# Nanobody swaps against the BPM/SPOP BACK domain-containing protein

The target is the BPM/SPOP BACK domain-containing protein from Cricetidae; the chain used here may be just one domain of it.

Target sequence: MADAVLAAADKYGLERLKVMCERALCMDLSVENAAHTLFLADLHSAVQLKTQAMDFITARASEVFQTSTWKTVVDSYPHLVNEVCVSLASAQCPFLEPPLKRLKRS

Starting nanobody: QVQLQESGGGLVQAGGSLRLSCAASGSTDSISIYGWYRQAPGKQRELVAVIHYDRTRYADSVKGRFTISRDNAKNTVYLQMDSLRPEDTAVYYCNAHLSYNFPEQYWGQGTQVTVSS

Computed backbone of the complex, before any changes:
Amino acid sequence: MADAVLAAADKYGLERLKVMCERALCMDLSVENAAHTLFLADLHSAVQLKTQAMDFITARASEVFQTSTWKTVVDSYPHLVNEVCVSLASAQCPFLEPPLKRLKRS
Amino acid sequence: QVQLQESGGGLVQAGGSLRLSCAASGSTDSISIYGWYRQAPGKQRELVAVIHYDRTRYADSVKGRFTISRDNAKNTVYLQMDSLRPEDTAVYYCNAHLSYNFPEQYWGQGTQVTVSS
Repeated sequence: MADAVLAAADKYGLERLKVMCERALCMDLSVENAAHTLFLADLHSAVQLKTQAMDFITARASEVFQTSTWKTVVDSYPHLVNEVCVSLASAQCPFLEPPLKRLKRS
Repeated sequence: QVQLQESGGGLVQAGGSLRLSCAASGSTDSISIYGWYRQAPGKQRELVAVIHYDRTRYADSVKGRFTISRDNAKNTVYLQMDSLRPEDTAVYYCNAHLSYNFPEQYWGQGTQVTVSS
């Protein structure tokens, strides 16, 4: 349901609706859905949701990496694995991260 | 509860074109993501293209040559393959994810594409 509304808002350029969908999906983030949410946010250029999903995954990587949703991403969408690895490296050494990315976290 | 049936594979000369089709049947209202994958002999299966509603993503090796599309009325997804190269020789598989359970995937049996030089 929420993925269909996000996709429609993306297609028709309904920016307010897209932001509302991103916020709702962000509030619903869990260990079990984080990898799926990352896939959707990346594909639909939902930049704020992608940042939040990435932050969630890096903060709880040991739990997320055990989920079947993460294993699906590893098997099927390895480009996102690379992005998560970069994000994890940046979280351990934040002065390598561009300042704009850190500011969006707030 | 979802069956996927590929068709359209075959033998084609380098530079040629093929269009693959994947017909979905069963509980297709639950499908939101379709993909095409390929596996060459002795290699790992790789993503070729994925589609969710109007957004698509392609492997770098096929960008500009391959196009994924869907016809919701027919529950069919297509892969138009242009400017084929011998390196595109593989078994091509159709894939679908359920919208409510991302890890639950369905796969077709595969269709052989052979590109001769």

Every structure and every effect on binding described below was computed, not measured at the bench. Residues are numbered sequentially along each chain, not by an antibody scheme.

## S32L/S99T

This variant changed two loops of the nanobody. S32, in CDR1, had no lasting contact with the target, and S99, in CDR3, only grazed the target's D3 and H36. Leucine at 32 adds greasy bulk, while threonine at 99 adds one methyl group and keeps the hydroxyl. The pair was predicted to be strongly deleterious, so the starting design remained the current lead. The model could not place the variant reliably on the target, leaving no contacts that would explain the loss or divide the blame.

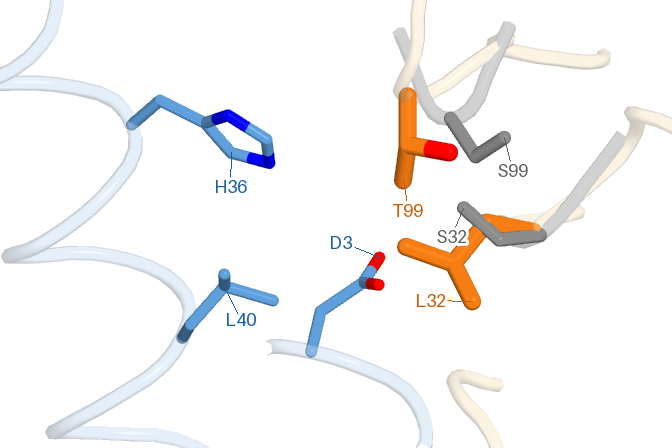
Close-up of S32L and S99T, with the variant laid onto the earlier design's pose: old side chains gray, new ones orange, and target residues D3, H36 and L40 blue. Dashes in these pictures mark polar contacts in a single prediction; the text counts only contacts that most of the models share.

## Q105R

Q105 sits late in CDR3, where it brushed against the target's T72 and S76. The swap to arginine brought in a longer, positively charged side chain. It was predicted to stabilize the complex, and Q105R became the current lead. R105 packed against T72, hydrogen-bonded to S76 and formed a salt bridge with D75. The likely reason is charge: an arginine can pair with that aspartate, and a neutral glutamine cannot.

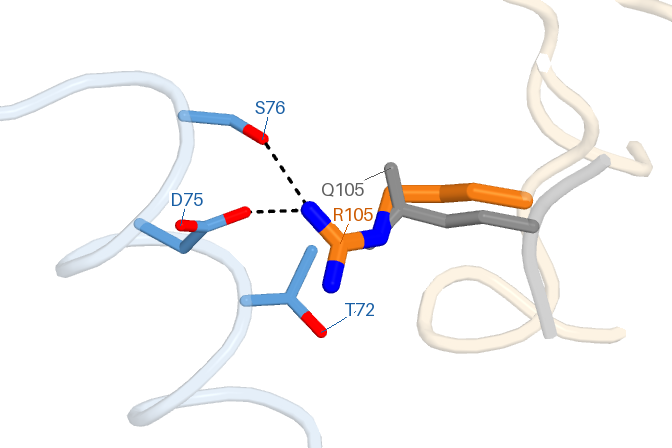
Close-up of Q105R with target residues T72, D75 and S76.

## R105H

The same position changed again, this time from arginine to histidine. R105 was holding the D75 salt bridge, the S76 hydrogen bond and the packing on T72. The variant scored far below the current lead and was dropped. No dependable pose came out of the model. Histidine is shorter and mostly neutral near physiological pH, so it is probably a weaker partner for D75. That alone doesn't explain so large a drop, since the starting glutamine lacked the salt bridge too.

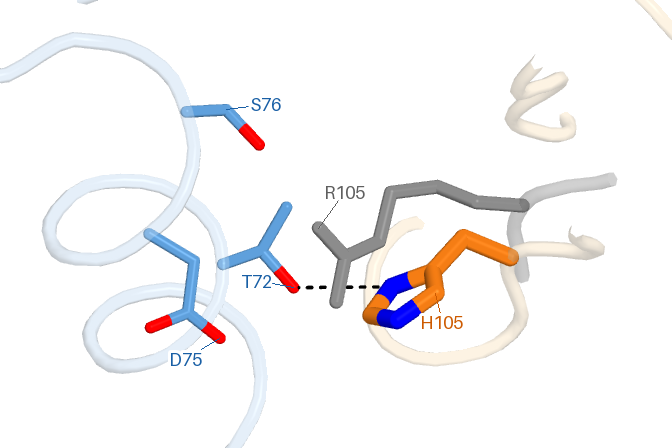
Close-up of R105H with target residues T72, D75 and S76.

## S99R/F102I/R105Q

Three CDR3 positions changed together. S99 grazed D3 and H36; F102 was buried against H36, F39, T69, T72, V73 and Y77; R105 made the contacts just described. The combination was predicted to destabilize the complex, and the lead stood.

The nanobody shifted on the target. R99 did no more than skim M1, D3 and H36, I102 lost its steady contacts, and Q105 kept a hydrogen bond to T72 but no salt bridge. H97 also lost its hydrogen bond to Y77. New packing by I33 on H36 and by L47 on S76 evidently didn't compensate. The loss of the large aromatic contact at 102 may have contributed, but the three swaps can't be separated.

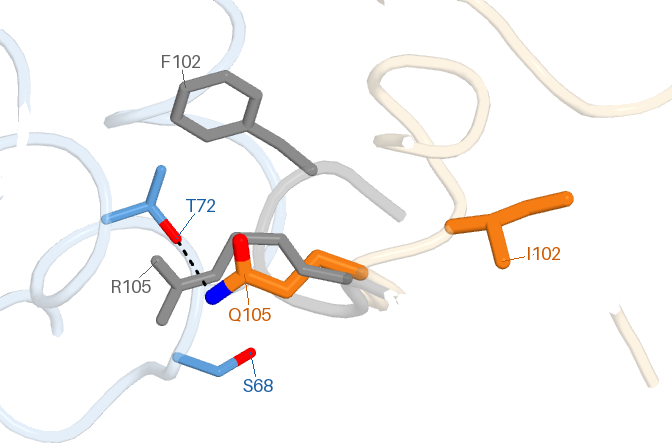
Close-up of F102I and R105Q, with the old binder laid onto the new pose and target residues S68 and T72 shown.

## S99R/F102I/P103G

Here S99R and F102I returned, with R105 left in place and P103G added. P103, next to F102 in CDR3, packed on S68 and T69. The predicted effect was positive, and all three swaps were carried forward into the new lead.

R99 now packed on M1 and D3 and formed a salt bridge with D3. I102 packed on H36, F39, T69 and T72, while its backbone hydrogen-bonded to H36 and T72. G103 only skimmed its surroundings. In CDR1 and CDR2, S32 and H52 each gained a hydrogen bond to D3, although H97 lost its bond to Y77. A plausible reading is that glycine's flexibility let the loop settle closer, but no variant tested P103G alone.

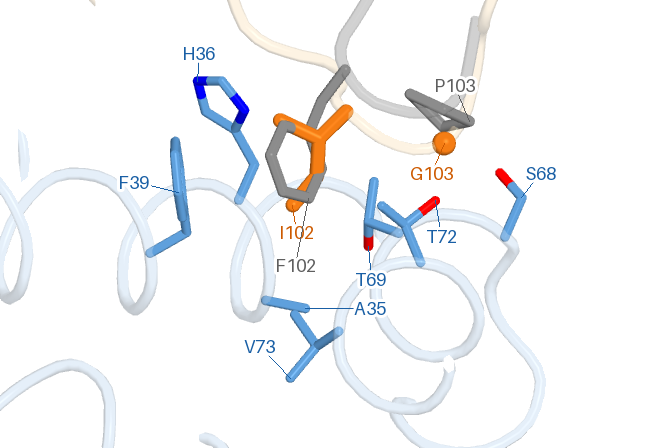
Close-up of F102I and P103G with target residues A35, H36, F39, S68, T69, T72 and V73.

## L98Y/G103Y

Two tyrosines entered CDR3. L98 barely met H36, and G103 lay lightly over S68, T69 and T72. The variant was predicted to be strongly deleterious and was set aside. The model offered no convincing placement. Tyrosine is far larger than glycine, so crowding at 103 is a reasonable suspicion, though L98Y may share the blame.

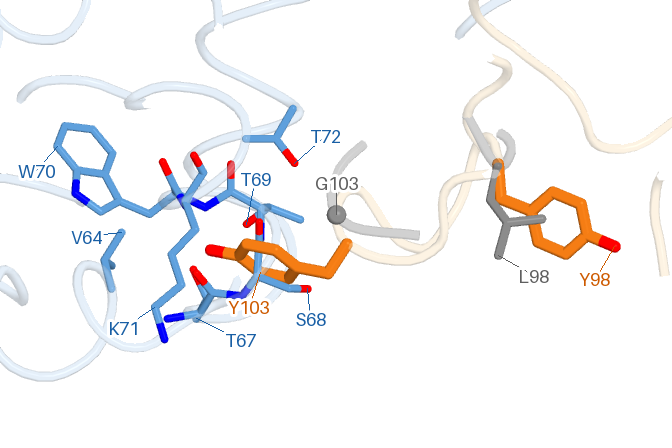
Close-up of L98Y and G103Y, with the variant laid onto the earlier design's pose and target residues V64, T67, S68, T69, W70, K71 and T72 shown.

## N101D

N101 sits near the tip of CDR3, where it lightly touched H36, S68 and T69. Aspartate has almost the same size and shape as asparagine but carries a negative charge. This single swap scored far below the current lead, which stayed unchanged. The variant lost its well-defined pose altogether. The added charge is the obvious difference, yet the sparse contacts at this position don't show why it should matter so much.

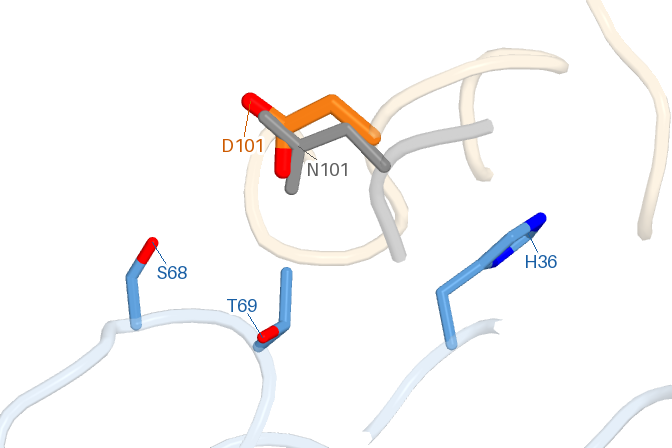
Close-up of N101D with target residues H36, S68 and T69.

## D54S/R57G/R105S

This variant removed three charged side chains. In CDR2, D54 packed on and formed a salt bridge with the target's K11, and R57 formed one with D42 while packing on H79. In CDR3, R105 was paired with D75. The combined effect was predicted to be heavily destabilizing, and none of the swaps was kept. No reliable arrangement of the complex emerged. Losing three opposite-charge pairings at once probably accounts for much of this, but the variant can't rank them.

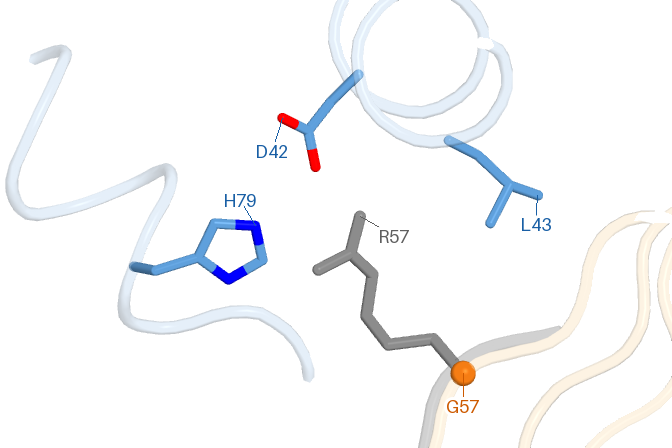
Close-up of R57G, with the variant laid onto the earlier design's pose and target residues D42, L43 and H79 shown.

## R55Q

R55, in CDR2, formed a salt bridge with D10 and lay against L43 and H44. Glutamine is polar but uncharged. On its own, the swap was predicted to be strongly deleterious, and R55 stayed. Q55 still reached the same neighborhood, hydrogen-bonding to D10 and packing on D10, L43 and H44. Elsewhere, S32 lost its hydrogen bond to D3, as did Y100 its bond to the D3 backbone. The simplest inference is that a neutral hydrogen bond is a poor substitute for arginine's charge pairing with D10.

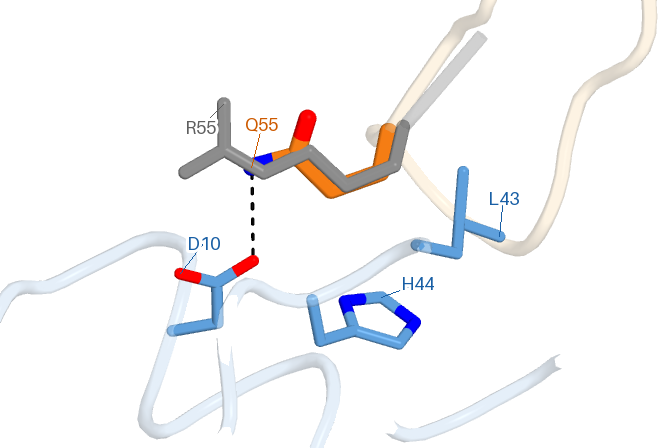
Close-up of R55Q with target residues D10, L43 and H44.

## Y53H

Y53, also in CDR2, packed on two small target residues, A4 and A7. The swap gave histidine, a smaller and more polar ring. The modelled interaction became much weaker, and the lead was retained. H53 still packed on both alanines, but S32 and H52 lost their hydrogen bonds to D3, and R99 no longer packed on M1. Tyrosine's larger aromatic face probably suits this alanine surface better.

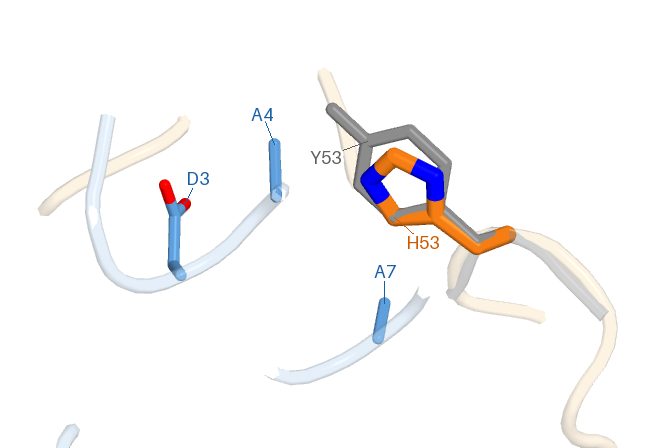
Close-up of Y53H with target residues D3, A4 and A7.

## S32F/R55E/Y100I

This variant touched all three CDRs. S32 hydrogen-bonded to D3, and R55 formed its salt bridge with D10. Y100, in CDR3, used its side chain to hydrogen-bond to D3 and to the backbone of A2 and D3, and its own backbone to hydrogen-bond to H36. The result scored far below the current lead and was not adopted. The modelled complex had no trustworthy geometry. R55E would set a negative charge near the negative D10, a likely source of repulsion, but the other two swaps may also have hurt.

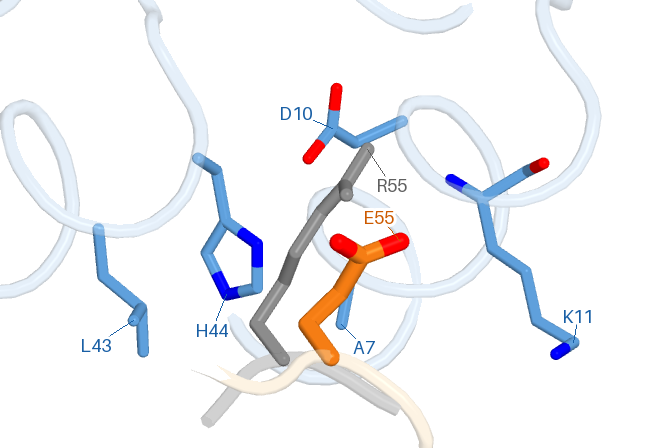
Close-up of R55E with target residues A7, D10, K11, L43 and H44.

## T28I/R105Q

T28, in CDR1, made no lasting contact with the target. R105 still held its salt bridge with D75, and the swap at 105 restored the glutamine of the starting design. Together the two were predicted to be beneficial, and both passed into the new lead. I28 still touched nothing steadily, and Q105 merely skimmed T72. The contacts don't explain the gain, since a salt bridge was lost and nothing visible replaced it. Nor can the credit be assigned to either swap.

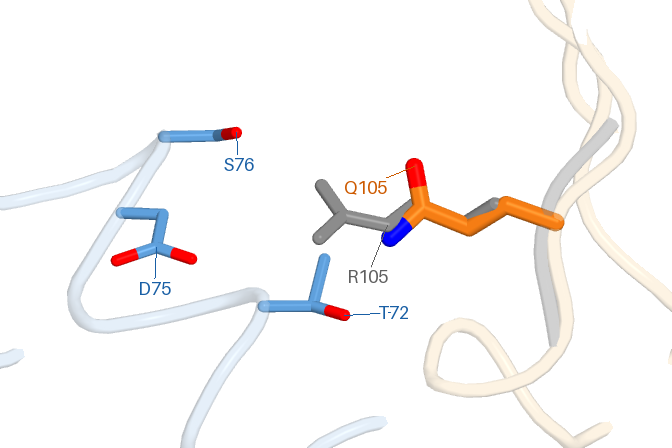
Close-up of R105Q with target residues T72, D75 and S76.

## S32G/N101D

In CDR1, S32 hydrogen-bonded to D3, and glycine has no side chain to do so. In CDR3, N101 reached H36 through a backbone hydrogen bond. The pair was predicted to destabilize the complex, so the lead held. G32 had no steady contact, while D101 hydrogen-bonded to T69. R99 gained a backbone hydrogen bond to H36 but no longer packed on M1, and Y100 lost its bonds to the backbone of A2 and D3. Fewer polar contacts around D3 may explain the decline, with each swap's share unknown.

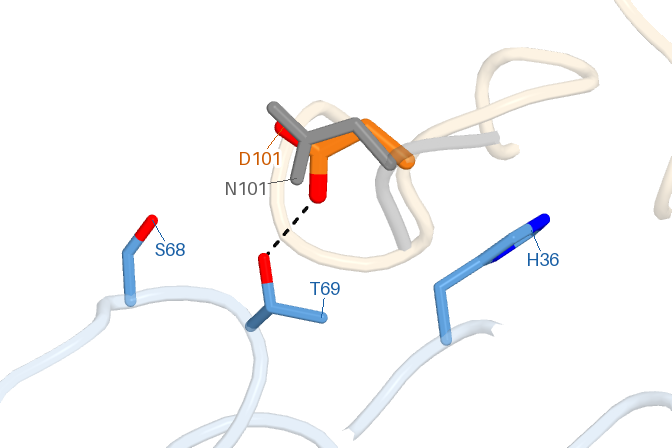
Close-up of N101D with target residues H36, S68 and T69.

## T56Y/I102H

T56, in CDR2, just reached L43. I102 was a central CDR3 contact, packing on H36, F39, T69 and T72 while its backbone hydrogen-bonded to H36 and T72. This variant was predicted to be strongly deleterious and went no further. Its position on the target could not be modelled with any assurance. Histidine is more polar than isoleucine and so probably suits the F39 side of this site less well, though the bulky T56Y could also be responsible.

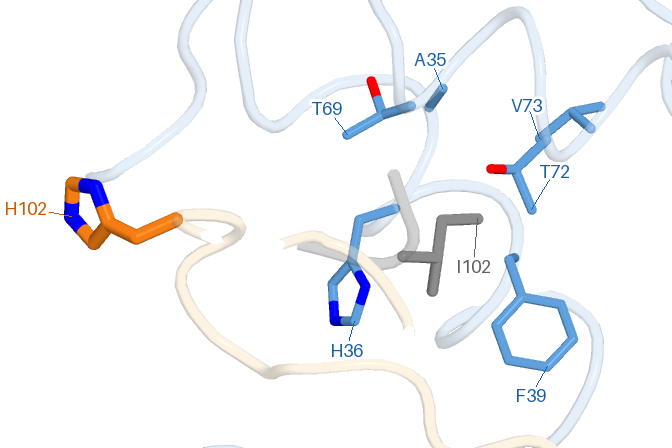
Close-up of I102H, with the variant laid onto the earlier design's pose and target residues A35, H36, F39, T69, T72 and V73 shown.

## R55N/R57K/N101V

R55 was paired with D10, R57 with D42, and the backbone of N101 with H36. Lysine at 57 keeps the positive charge, whereas asparagine at 55 is short and neutral. The variant scored far below the current lead, which was kept. No firm pose resulted. The missing charge opposite D10 is a likely contributor, but R57K and N101V can't be cleared.

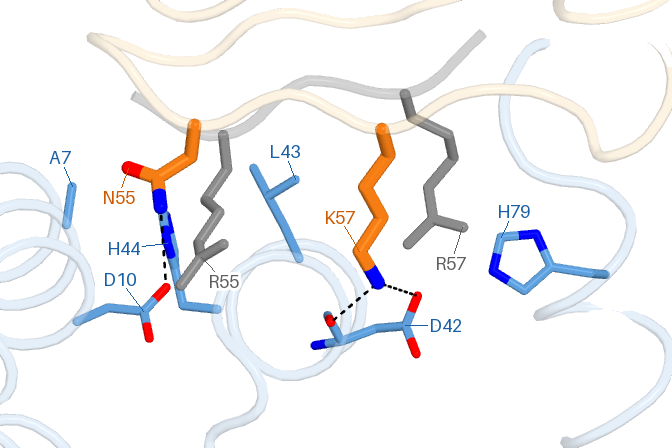
Close-up of R55N and R57K with target residues A7, D10, D42, L43, H44 and H79.

## S32L/V50H/D54T

S32 hydrogen-bonded to D3. V50, in CDR2, touched F39 and Y77 only lightly, and D54 formed a salt bridge with K11. Together, the three swaps were predicted to destabilize the complex severely, and all were discarded. The model found no settled binding arrangement. Threonine can't supply the negative charge that faced K11, which may be part of the reason.

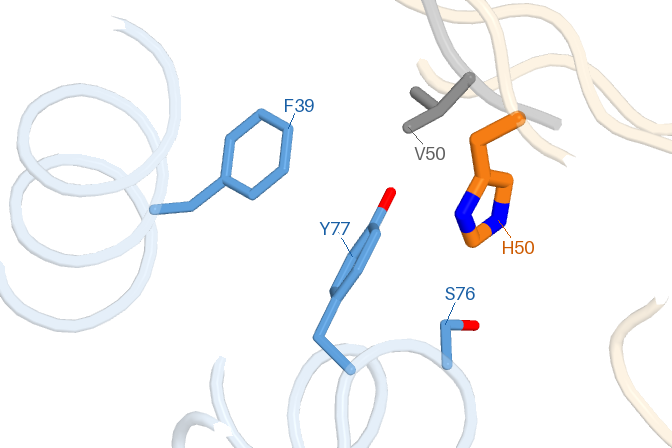
Close-up of V50H with target residues F39, S76 and Y77.

## D29S/D54E/N101D

D29, in CDR1, had no steady contact. D54 was bound to K11, and N101 bonded to H36 through its backbone. The predicted effect was negative, and the lead remained in place. S29 was equally idle, and E54 kept both the packing and the salt bridge with K11. D101 hydrogen-bonded to T69, and R99 gained a backbone hydrogen bond to H36, but Y100 lost its bonds to H36 and to the backbone of A2 and D3. Those losses at Y100 probably matter more than the change at 54, where the contact survived.

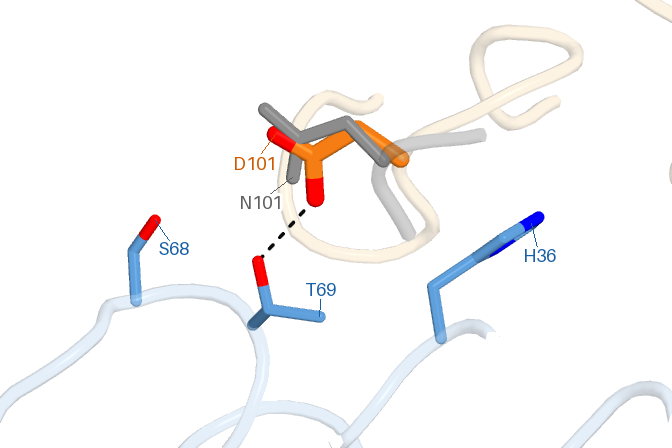
Close-up of N101D with target residues H36, S68 and T69.

## S32G/N101H

S32 and N101 again started from their bonds to D3 and H36. This time the partner of S32G was histidine, a bulkier ring. The modelled interaction became far weaker, and the lead was unchanged. G32 made no steady contact and H101 packed on T69. R99 gained a backbone hydrogen bond to H36 but stopped packing on D3, and Y100 again lost its bonds to the backbone of A2 and D3. The loosened hold on D3 is a likely factor, not attributable to one swap.

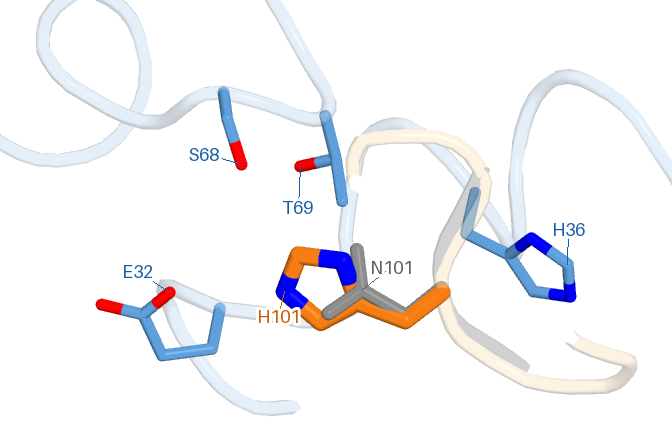
Close-up of N101H with target residues E32, H36, S68 and T69.

## Y53N/R99H

Y53 packed on A4 and A7, while R99 packed on M1 and D3 and formed a salt bridge with D3. The double swap was predicted to be strongly deleterious, and neither change was kept. N53 packed on A7 alone. H99 retained only a backbone hydrogen bond to H36, and Y100 lost its bonds to the backbone of A2 and D3. Less aromatic surface at 53 and a weaker charge at 99 both plausibly hurt, in unknown proportion.

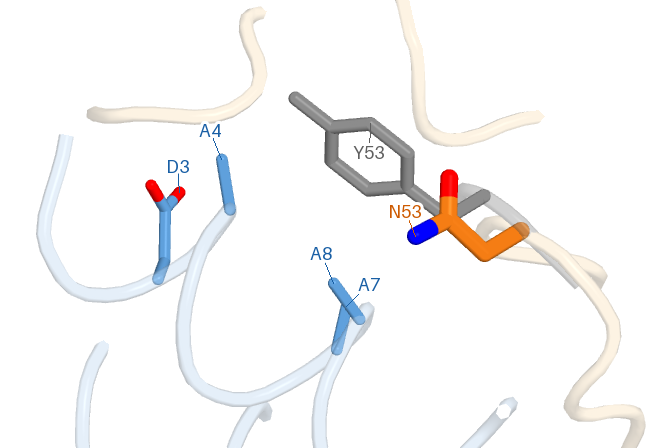
Close-up of Y53N with target residues D3, A4, A7 and A8.

## The overall best design

The lead that emerged from T28I/R105Q was the best of the run, and it was predicted to bind far better than the starting nanobody. It differs from the start by T28I, S99R, F102I and P103G, with position 105 back to glutamine.

Best design: QVQLQESGGGLVQAGGSLRLSCAASGSIDSISIYGWYRQAPGKQRELVAVIHYDRTRYADSVKGRFTISRDNAKNTVYLQMDSLRPEDTAVYYCNAHLRYNIGEQYWGQGTQVTVSS

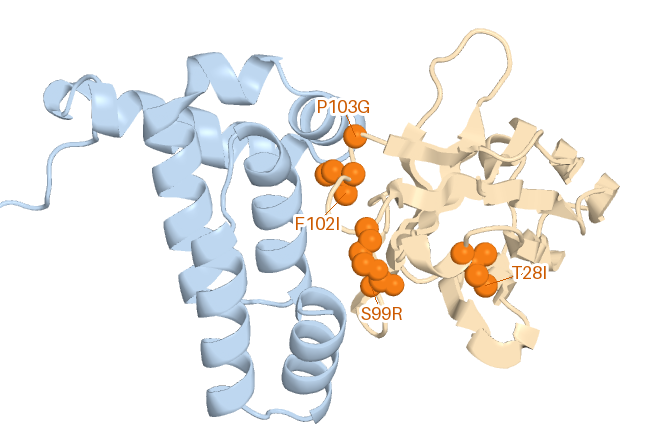
The whole final complex, with the target pale blue, the binder pale orange, and the side chains that differ from the start as orange spheres.

## What this target wants from a binder

The predictions favor positive charge opposite the target's acidic residues. The clearest case is position 55, where arginine faces D10: even glutamine, which kept a hydrogen bond there, was predicted to cost a great deal. Arginine at 57, facing D42, and at 99, facing D3, fits the same pattern, but both were tested only alongside other swaps. Position 54 calls for an acid facing K11. Glutamate preserved that contact, while the neutral replacements appeared only in losing combinations.

Position 53 favors tyrosine against A4 and A7, with histidine alone predicted to be much worse. At 102, a hydrophobic side chain suits the surface around H36, F39, T69 and T72. Isoleucine served in the best design, though it also appeared in a losing combination, and histidine arrived with another swap. Glycine at 103 belongs to the best design, and tyrosine there looks risky.

Asparagine at 101 is best left alone: aspartate failed by itself, and every other replacement came in a losing combination. Serine at 32 and tyrosine at 100 help hold D3, and nothing that replaced them was part of a gain. Position 105 is less settled. Arginine helped early, yet glutamine sits in the best design, so a salt bridge with D75 seems useful in some contexts but not essential; histidine is the choice to avoid.